A phenylalanine on a beta strand is the landmark of this site on the probable U6 snRNA-associated Sm-like protein LSm3 from Eimeriidae. Facing it is a nanobody of 121 residues.

The target sequence: MKTAQVLQEPLDIARLSMEGPVFVKCRGERQLKGTLHAYDVHLNLVLADAEETVTVVDETTNKLSKTVRKMPLIFVRGDAVVLLSPLEA

The starting nanobody: EVQLVESGGGTVQPGGSLRLSCEVSGTDVSDTVSGWDRQAPGKQRELVATIFLGDRTNYADSVKGRFAISRDKDKNTVYLEMNNLKPEDTAVYYCDVIDLRSDPDVLPASWGQGTQVTVSS

A model of the two together, with the target as the first chain:
């Protein structure tokens, strides 16, 4: 069953998303997907089986390009987190 | 460069106890997020325990109440105390460390070579 959640606070989303897939938007056009393994009150996160996507403008062509990097375990600084959302439907 | 050396594995009977050690060099263990994961034959790798900022800890449901993670700043070592061991705990256990002294917003972990834990009668 899919329901719209009215949760607006990032810590509530983190609590409910523990051990599940999450999407994290960071500053600097950086996006992360992974399993939320740990968090704290400052939104420092530990993600497992993470996939990082960084979007940059190629200054030679003025076109957008993406680099994708997979990392087994990462720490994400809380002050870099813009958005945290669950990926599970 | 961070280097990790795991030790303390071995064979024990069900209900037994072991303490795993992970000696850390190249950084101060108090400046890390540290943890343990494990991989049993034919199974996916599983995060078991994490100790991070403010010595906050998190454990997999399968080990809560039986395992305890800690660290010793004087010995620059991360420990995993494992009690009431079960055959299901049989796996290679890996120490992982994220060195927080680096500047980037996203920091990857370093891993050790692993130590075998076998629980059998």
């Amino acid at each position: 069953m899919k329901t719209a959640q009215v949760l607006q606070e990032p810590l509530d989303i983190a609590r409910l998303s523990m051990e599940g897939p999450v999407f994290v938007k960071c500053r600097g056009e950086r996006q992360l997907k992974g399993t939320l393994h740990a968090y704290d009150v400052h939104l420092n996160l530990v993600l497992a089986d993470a996939e990082e996507t960084v979007t940059v403008v190629d200054e030679t062509t003025n076109k957008l390009s993406k680099t994708v990097r997979k990392m087994p375990l990462i720490f994400v600084r809380g002050d870099a987190v813009v958005l945290l959302s669950p990926l599970e439907a | 460069e961070v280097q990790l050396v795991e030790s303390g594995g071995g064979t024990v009977q069900p209900g037994g106890s072991l303490r795993l050690s992970c000696e850390v060099s190249g950084t101060d263990v108090s400046d890390t997020v540290s943890g343990w994961d494990r991989q049993a034959p034919g199974k996916q790798r599983e995060l078991v325990a994490t100790i991070f900022l403010g010595d906050r800890t998190n454990y997999a449901d399968s080990v809560k109440g039986r395992f305890a993670i800690s660290r010793d700043k004087d010995k620059n070592t991360v420990y995993l105390e494992m009690n009431n061991l079960k055959p299901e705990d049989t796996a290679v256990y890996y120490c992982d460390v994220i060195d927080l002294r680096s500047d980037p917003d996203v920091l990857p972990a370093s891993w050790g070579q692993g130590t075998q834990v076998t629980v059998s009668s």

Nothing here is measured; structures and outcomes alike are computed predictions. Residues are numbered sequentially along each chain, not by an antibody scheme.

That phenylalanine is the target's Phe75, and in the starting model the binder surrounds it with Val33, Leu53, Ile98, Leu100 and Leu107. The binder's CDR3 loop runs alongside the same stretch of target, with Ala109, Leu107 and Asp105 making backbone hydrogen bonds to the target's Leu73, Phe75 and Arg77, respectively. CDR2 covers another strand, from the target's His37 to Asp40. Each trial makes replacements in the binder, working from the running best.

If aspartate 55 to glycine were adopted, would it be worth keeping? No, predicted binding declines. Asp55 sits in CDR2 with no lasting contact to the target, and the glycine variant cannot be placed reliably. The contacts do not explain this, though glycine may make the loop too flexible.

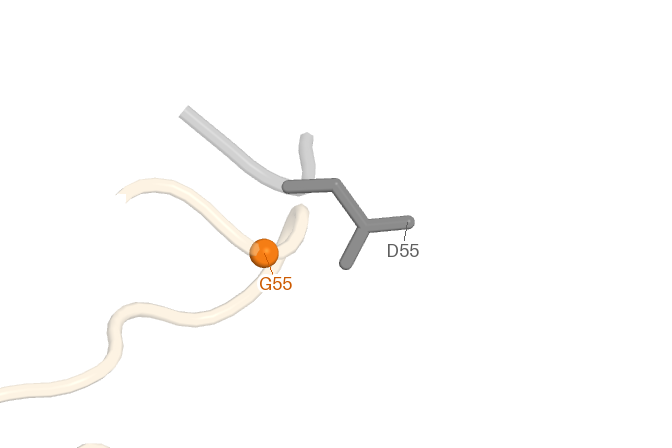
Aspartate 55 to glycine, with the old side chain gray and the new residue orange; target residues are blue in close-ups, but none is near enough here. Throughout, dashed lines are the polar contacts of just the one model drawn; a bond that most other predictions lack is treated as absent in the text.

Is the variant with threonine 32 to serine and glycine 54 to arginine a stronger binder? No, it is predicted to be weaker. Neither Thr32 in CDR1 nor Gly54 in CDR2 touches the target consistently, yet the variant has no dependable binding position. An effect on loop shape is possible, but the contacts offer no explanation.

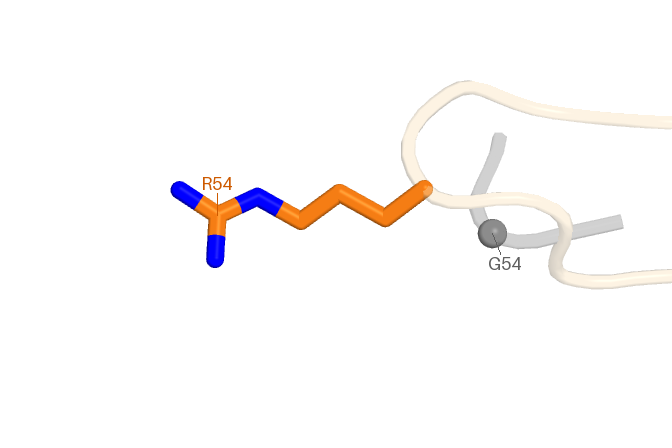
Glycine 54 to arginine, with no target residue close enough to draw.

Does proline 104 to alanine make a better binder, a worse one or an equivalent one? A far better one, by prediction. Pro104 in CDR3 only grazes the target's Arg77, whereas Ala104 forms a backbone hydrogen bond with it. Proline's ring restricts the backbone, so removing it plausibly lets the loop settle against the target. Ala104 is carried forward in the running best.

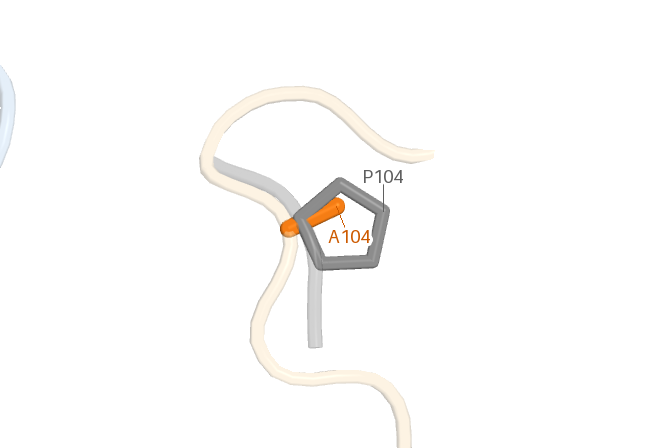
Proline 104 to alanine, with no target residue close enough to draw.

What does aspartate 105 to arginine do to the strength of the complex? It weakens it greatly in the model. Asp105 in CDR3 forms a salt bridge with the target's Arg27, while also lying near the target's negative Asp79. Arginine keeps the backbone bond to Arg77 but sets a positive charge beside Arg27. Turning that attraction into repulsion probably outweighs any relief near Asp79.

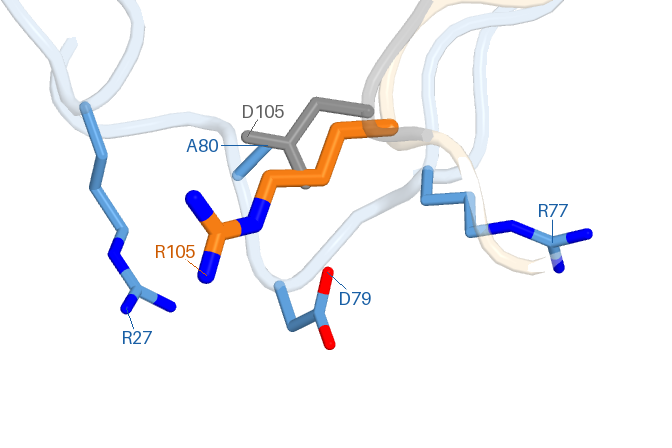
Aspartate 105 to arginine, beside the target's Arg27, Arg77, Asp79 and Ala80.

Would leucine 100 to glutamate and aspartate 105 to glutamine be worth keeping together? No, predicted binding falls steeply. Glu100 still lies against the target's Phe75, but brings a charge to a nonpolar ring. Gln105 trades the Arg27 salt bridge for a hydrogen bond to the target's Arg30. Binder positions 100 and 104 also lose their backbone hydrogen bonds to Arg77, and either replacement could be responsible for the decline.

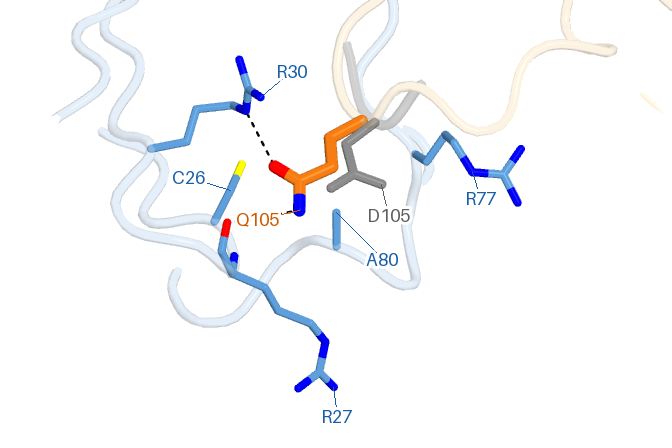
Aspartate 105 to glutamine, with the target's Arg27, Arg30, Arg77 and Ala80.

Is the nanobody a stronger binder with leucine 53 to proline and arginine 56 to serine? No, it is expected to be weaker. In the running best as now modelled, Leu53 has no stable target contact, and proline gains none. Arg56 brushes the target's Tyr39, Asp40 and Val41, while serine brushes only Asp40. Such faint contacts explain little, although proline may distort CDR2.

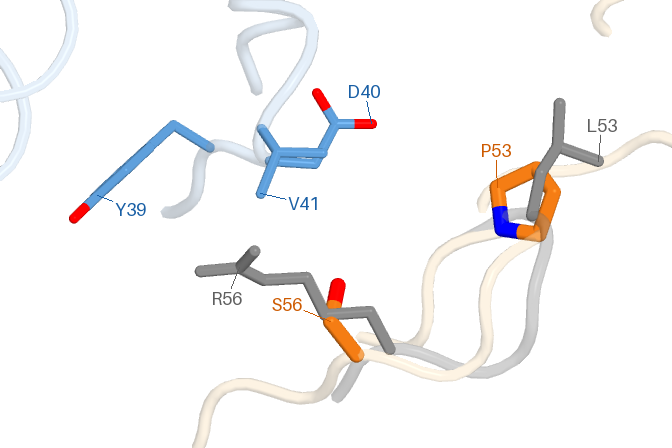
Arginine 56 to serine and leucine 53 to proline, near the target's Tyr39, Asp40 and Val41.

How do threonine 50 to histidine and asparagine 58 to isoleucine compare with the running best: better, worse or equivalent? Better, in predicted binding. His50 preserves threonine's hydrogen bond to the target's His37 and also reaches the target's Leu73. Ile58 rests against the target's Ala38, which asparagine only skimmed. Elsewhere, the binder's Leu47 and Ile98 gain contact with the target's Ala48 and Leu73, respectively. Fuller coverage of nonpolar surface is a likely reason, though the credit cannot be divided. Both CDR2 replacements join Ala104 in the running best.

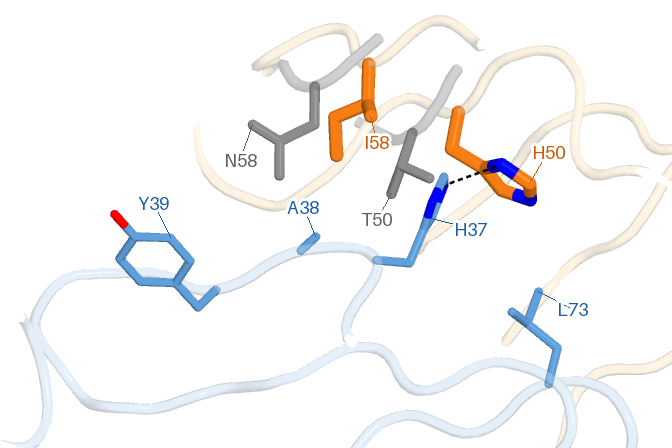
Asparagine 58 to isoleucine and threonine 50 to histidine, with the target's His37, Ala38, Tyr39 and Leu73.

What do phenylalanine 52 to leucine and aspartate 105 to tyrosine do to the complex? They are predicted to weaken it severely. The binder's Phe52 spreads across the target's Ala38, Tyr39, Asp40, Asn44, Val46 and Phe75, whereas leucine just reaches Ala38 and Val46. Neighbouring Leu53 loses its hold on Asn44 and Phe75 too. Tyr105 leans on the target's Arg27 without a salt bridge, so two parts of the interface change at once.

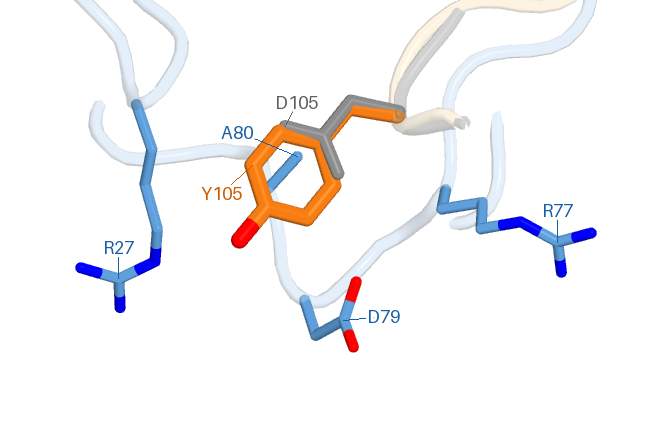
Aspartate 105 to tyrosine, among the target's Arg27, Arg77, Asp79 and Ala80.

If phenylalanine 52 to tyrosine and leucine 107 to alanine were adopted, would they be worth keeping? No, computed binding drops sharply. Tyr52 retains close contact only with the target's Ala38, perhaps because its hydroxyl does not fit where the plain ring did. Ala107 keeps the backbone bond to the target's Phe75 but gives up leucine's nonpolar contact with it. Either loss could matter.

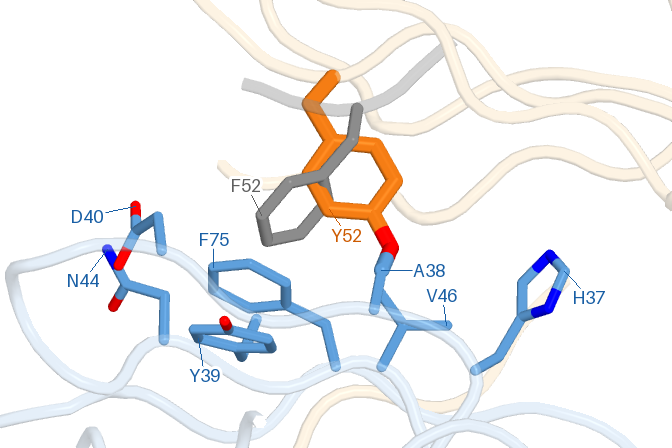
Phenylalanine 52 to tyrosine, with target residues including Ala38, Asn44, Val46 and Phe75.

Is the variant with histidine 50 to threonine and proline 108 to valine a stronger binder? No, it is modelled as far weaker. Returning to Thr50 keeps the hydrogen bond to the target's His37 but loses the reach to Leu73. Val108 in CDR3 sits more firmly on the target's Met71 than proline did, yet the binder's Phe52 loses the target's Tyr39, Asp40 and Asn44. This suggests that the pair shifts how the nanobody is seated.

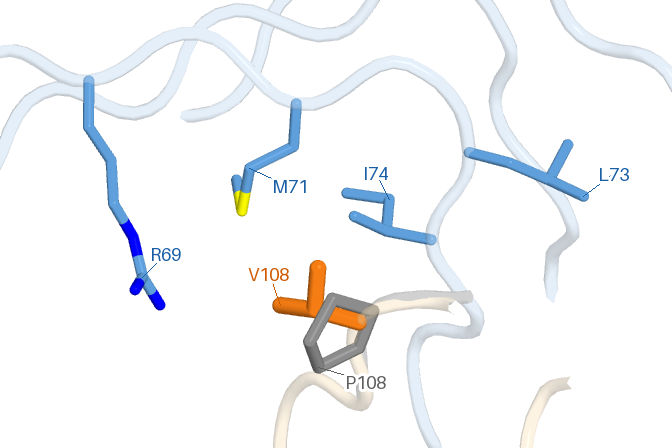
Proline 108 to valine, beside the target's Arg69, Met71, Leu73 and Ile74.

Do valine 33 to lysine and isoleucine 98 to leucine give a better, worse or equivalent binder? A much worse one, by prediction. Val33 in CDR1 touches the target's Phe75, and Ile98 in CDR3 lies across the target's Leu73, Ile74 and Phe75. The variant yields no trustworthy arrangement, so its contacts are unknown. Burying lysine's charge is a plausible problem, but the leucine may contribute.

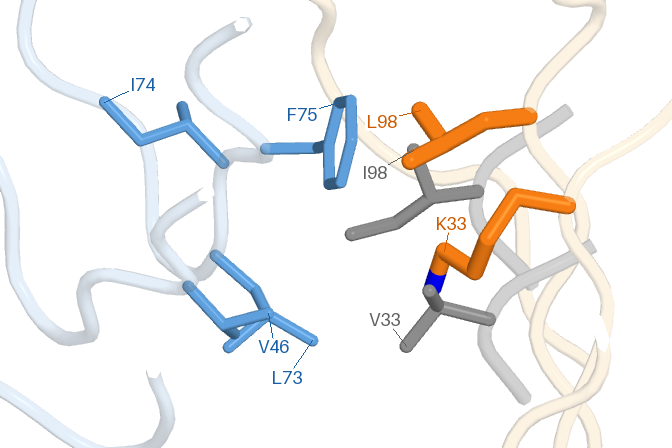
Isoleucine 98 to leucine and valine 33 to lysine, with the target's Val46, Leu73, Ile74 and Phe75.

What happens to the strength of the complex with isoleucine 98 to valine and leucine 107 to serine? It is predicted to fall a long way. The shorter Val98 still meets the target's Phe75 but no longer Leu73 or Ile74. Ser107 holds Phe75 only through the backbone. Both replacements strip nonpolar bulk from CDR3, probably leaving this hydrophobic strand poorly covered.

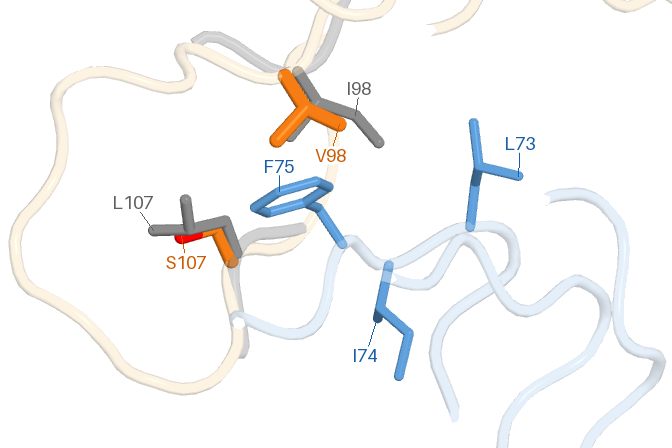
Leucine 107 to serine and isoleucine 98 to valine, against the target's Leu73, Ile74 and Phe75.

Would leucine 107 to isoleucine be worth keeping? Not especially; predicted binding barely changes. Like leucine, Ile107 both nestles against the target's Phe75 and bonds to its backbone. The position seems to accept a different branching pattern when size and hydrophobicity are preserved. The running best keeps Leu107.

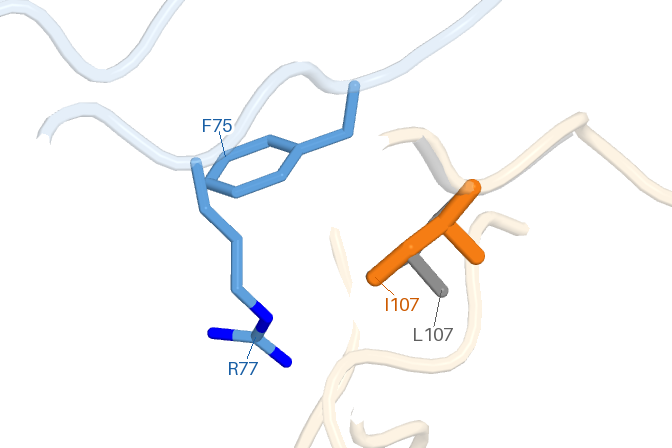
Leucine 107 to isoleucine, next to the target's Phe75 and Arg77.

Is the variant with aspartate 96 to tryptophan and aspartate 105 to tyrosine a stronger binder? No, it is expected to bind about as well. Trp96 in CDR3 presses on the target's Leu73, which aspartate hardly reached, but the binder's Leu47 loses Ala48 and Leu73, and His50 loses its hydrogen bond to the target's His37. Tyr105 again lies against the target's Arg27 without a salt bridge. Either tyrosine is tolerable there or tryptophan offsets its cost. Neither is carried forward.

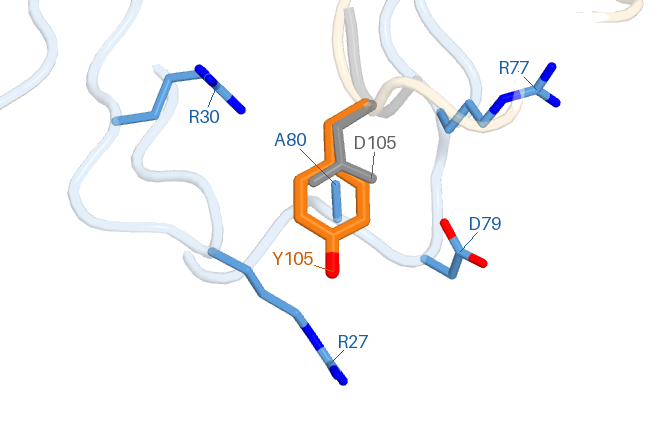
Aspartate 105 to tyrosine, with the target's Arg27, Arg30, Arg77, Asp79 and Ala80.

With phenylalanine 52 to methionine and proline 108 to asparagine, is the binder better, worse or equivalent? Far worse, in the prediction. Met52 retains only the target's Ala38 and Val46, and the binder's Leu53 again comes away from Asn44 and Phe75. Asn108 makes firmer contact with the target's Met71. The recurring pattern suggests that Phe52 helps seat Leu53, although each replacement of it comes paired with another change.

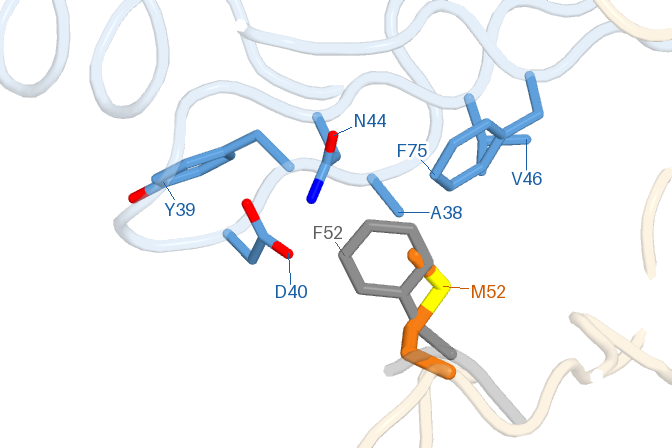
Phenylalanine 52 to methionine, with the target's Ala38, Tyr39, Asp40, Asn44, Val46 and Phe75.

What does leucine 53 to phenylalanine do to the strength of the complex? It weakens it in the model. Leu53 touches both Asn44 and Phe75 on the target, while Phe53 keeps only Phe75. The binder's Leu47 also parts from the target's Ala48. A broad, rigid ring may fit this spot less well than leucine, even though both are hydrophobic.

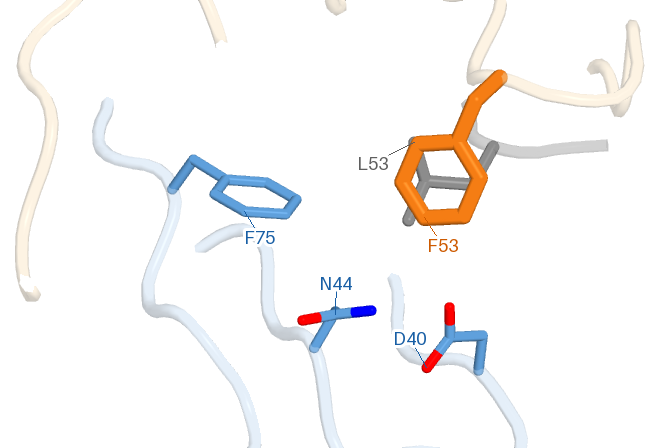
Leucine 53 to phenylalanine, near the target's Asp40, Asn44 and Phe75.

If alanine 109 to tyrosine were adopted, would it be worth keeping? No, predicted binding declines drastically. Ala109 tucks against the target's Leu73 and bonds to it backbone to backbone. With tyrosine, the nanobody finds no convincing position on the target. Where the two chains run this close, there is probably no room for a large ring.

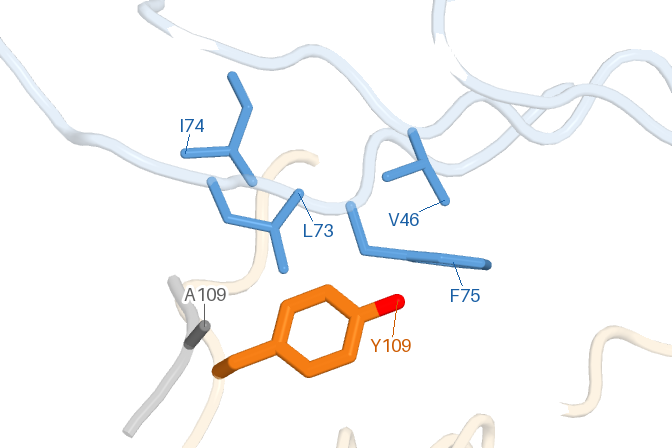
Alanine 109 to tyrosine, with the target's Val46, Leu73, Ile74 and Phe75.

The best design overall carries proline 104 to alanine, threonine 50 to histidine and asparagine 58 to isoleucine. It is predicted to bind far better than the start, and its interface is modelled with confidence.

The final sequence: EVQLVESGGGTVQPGGSLRLSCEVSGTDVSDTVSGWDRQAPGKQRELVAHIFLGDRTIYADSVKGRFAISRDKDKNTVYLEMNNLKPEDTAVYYCDVIDLRSDADVLPASWGQGTQVTVSS

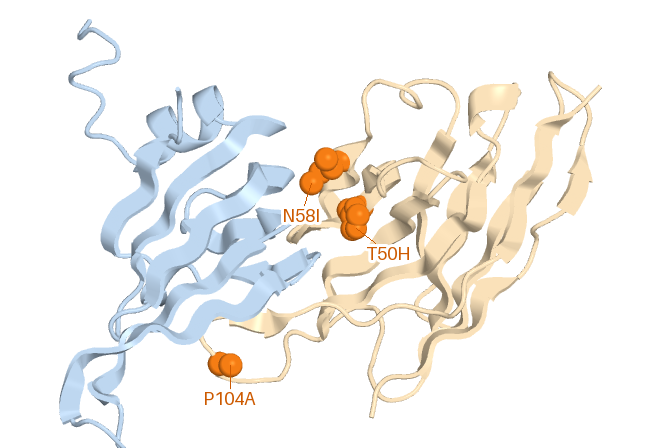
The whole final complex, with the target pale blue, the binder pale orange and the side chains that differ from the start as orange spheres.

The predictions favor a binder that pairs its CDR3 backbone with the target's Leu73, Phe75 and Arg77 and covers that stretch with nonpolar side chains. Val33, Ile98, Leu100 and either leucine or isoleucine at 107 supply that cover. Alanine is preferred to proline at binder position 104, and to bulky tyrosine at 109. Aspartate at 105 complements the target's Arg27, although tyrosine is tolerated alongside Trp96.

In CDR2, the predictions favor phenylalanine's plain ring at 52, leucine at 53, and His50 together with Ile58 over the target's His37 and Ala38. They disfavor a positive charge facing Arg27, an aromatic ring at binder position 53, and glycine at 55, even though that position has no firm target contact. On the less direct evidence of paired replacements, they also argue against shrinking or charging the side chains that surround the target's Phe75.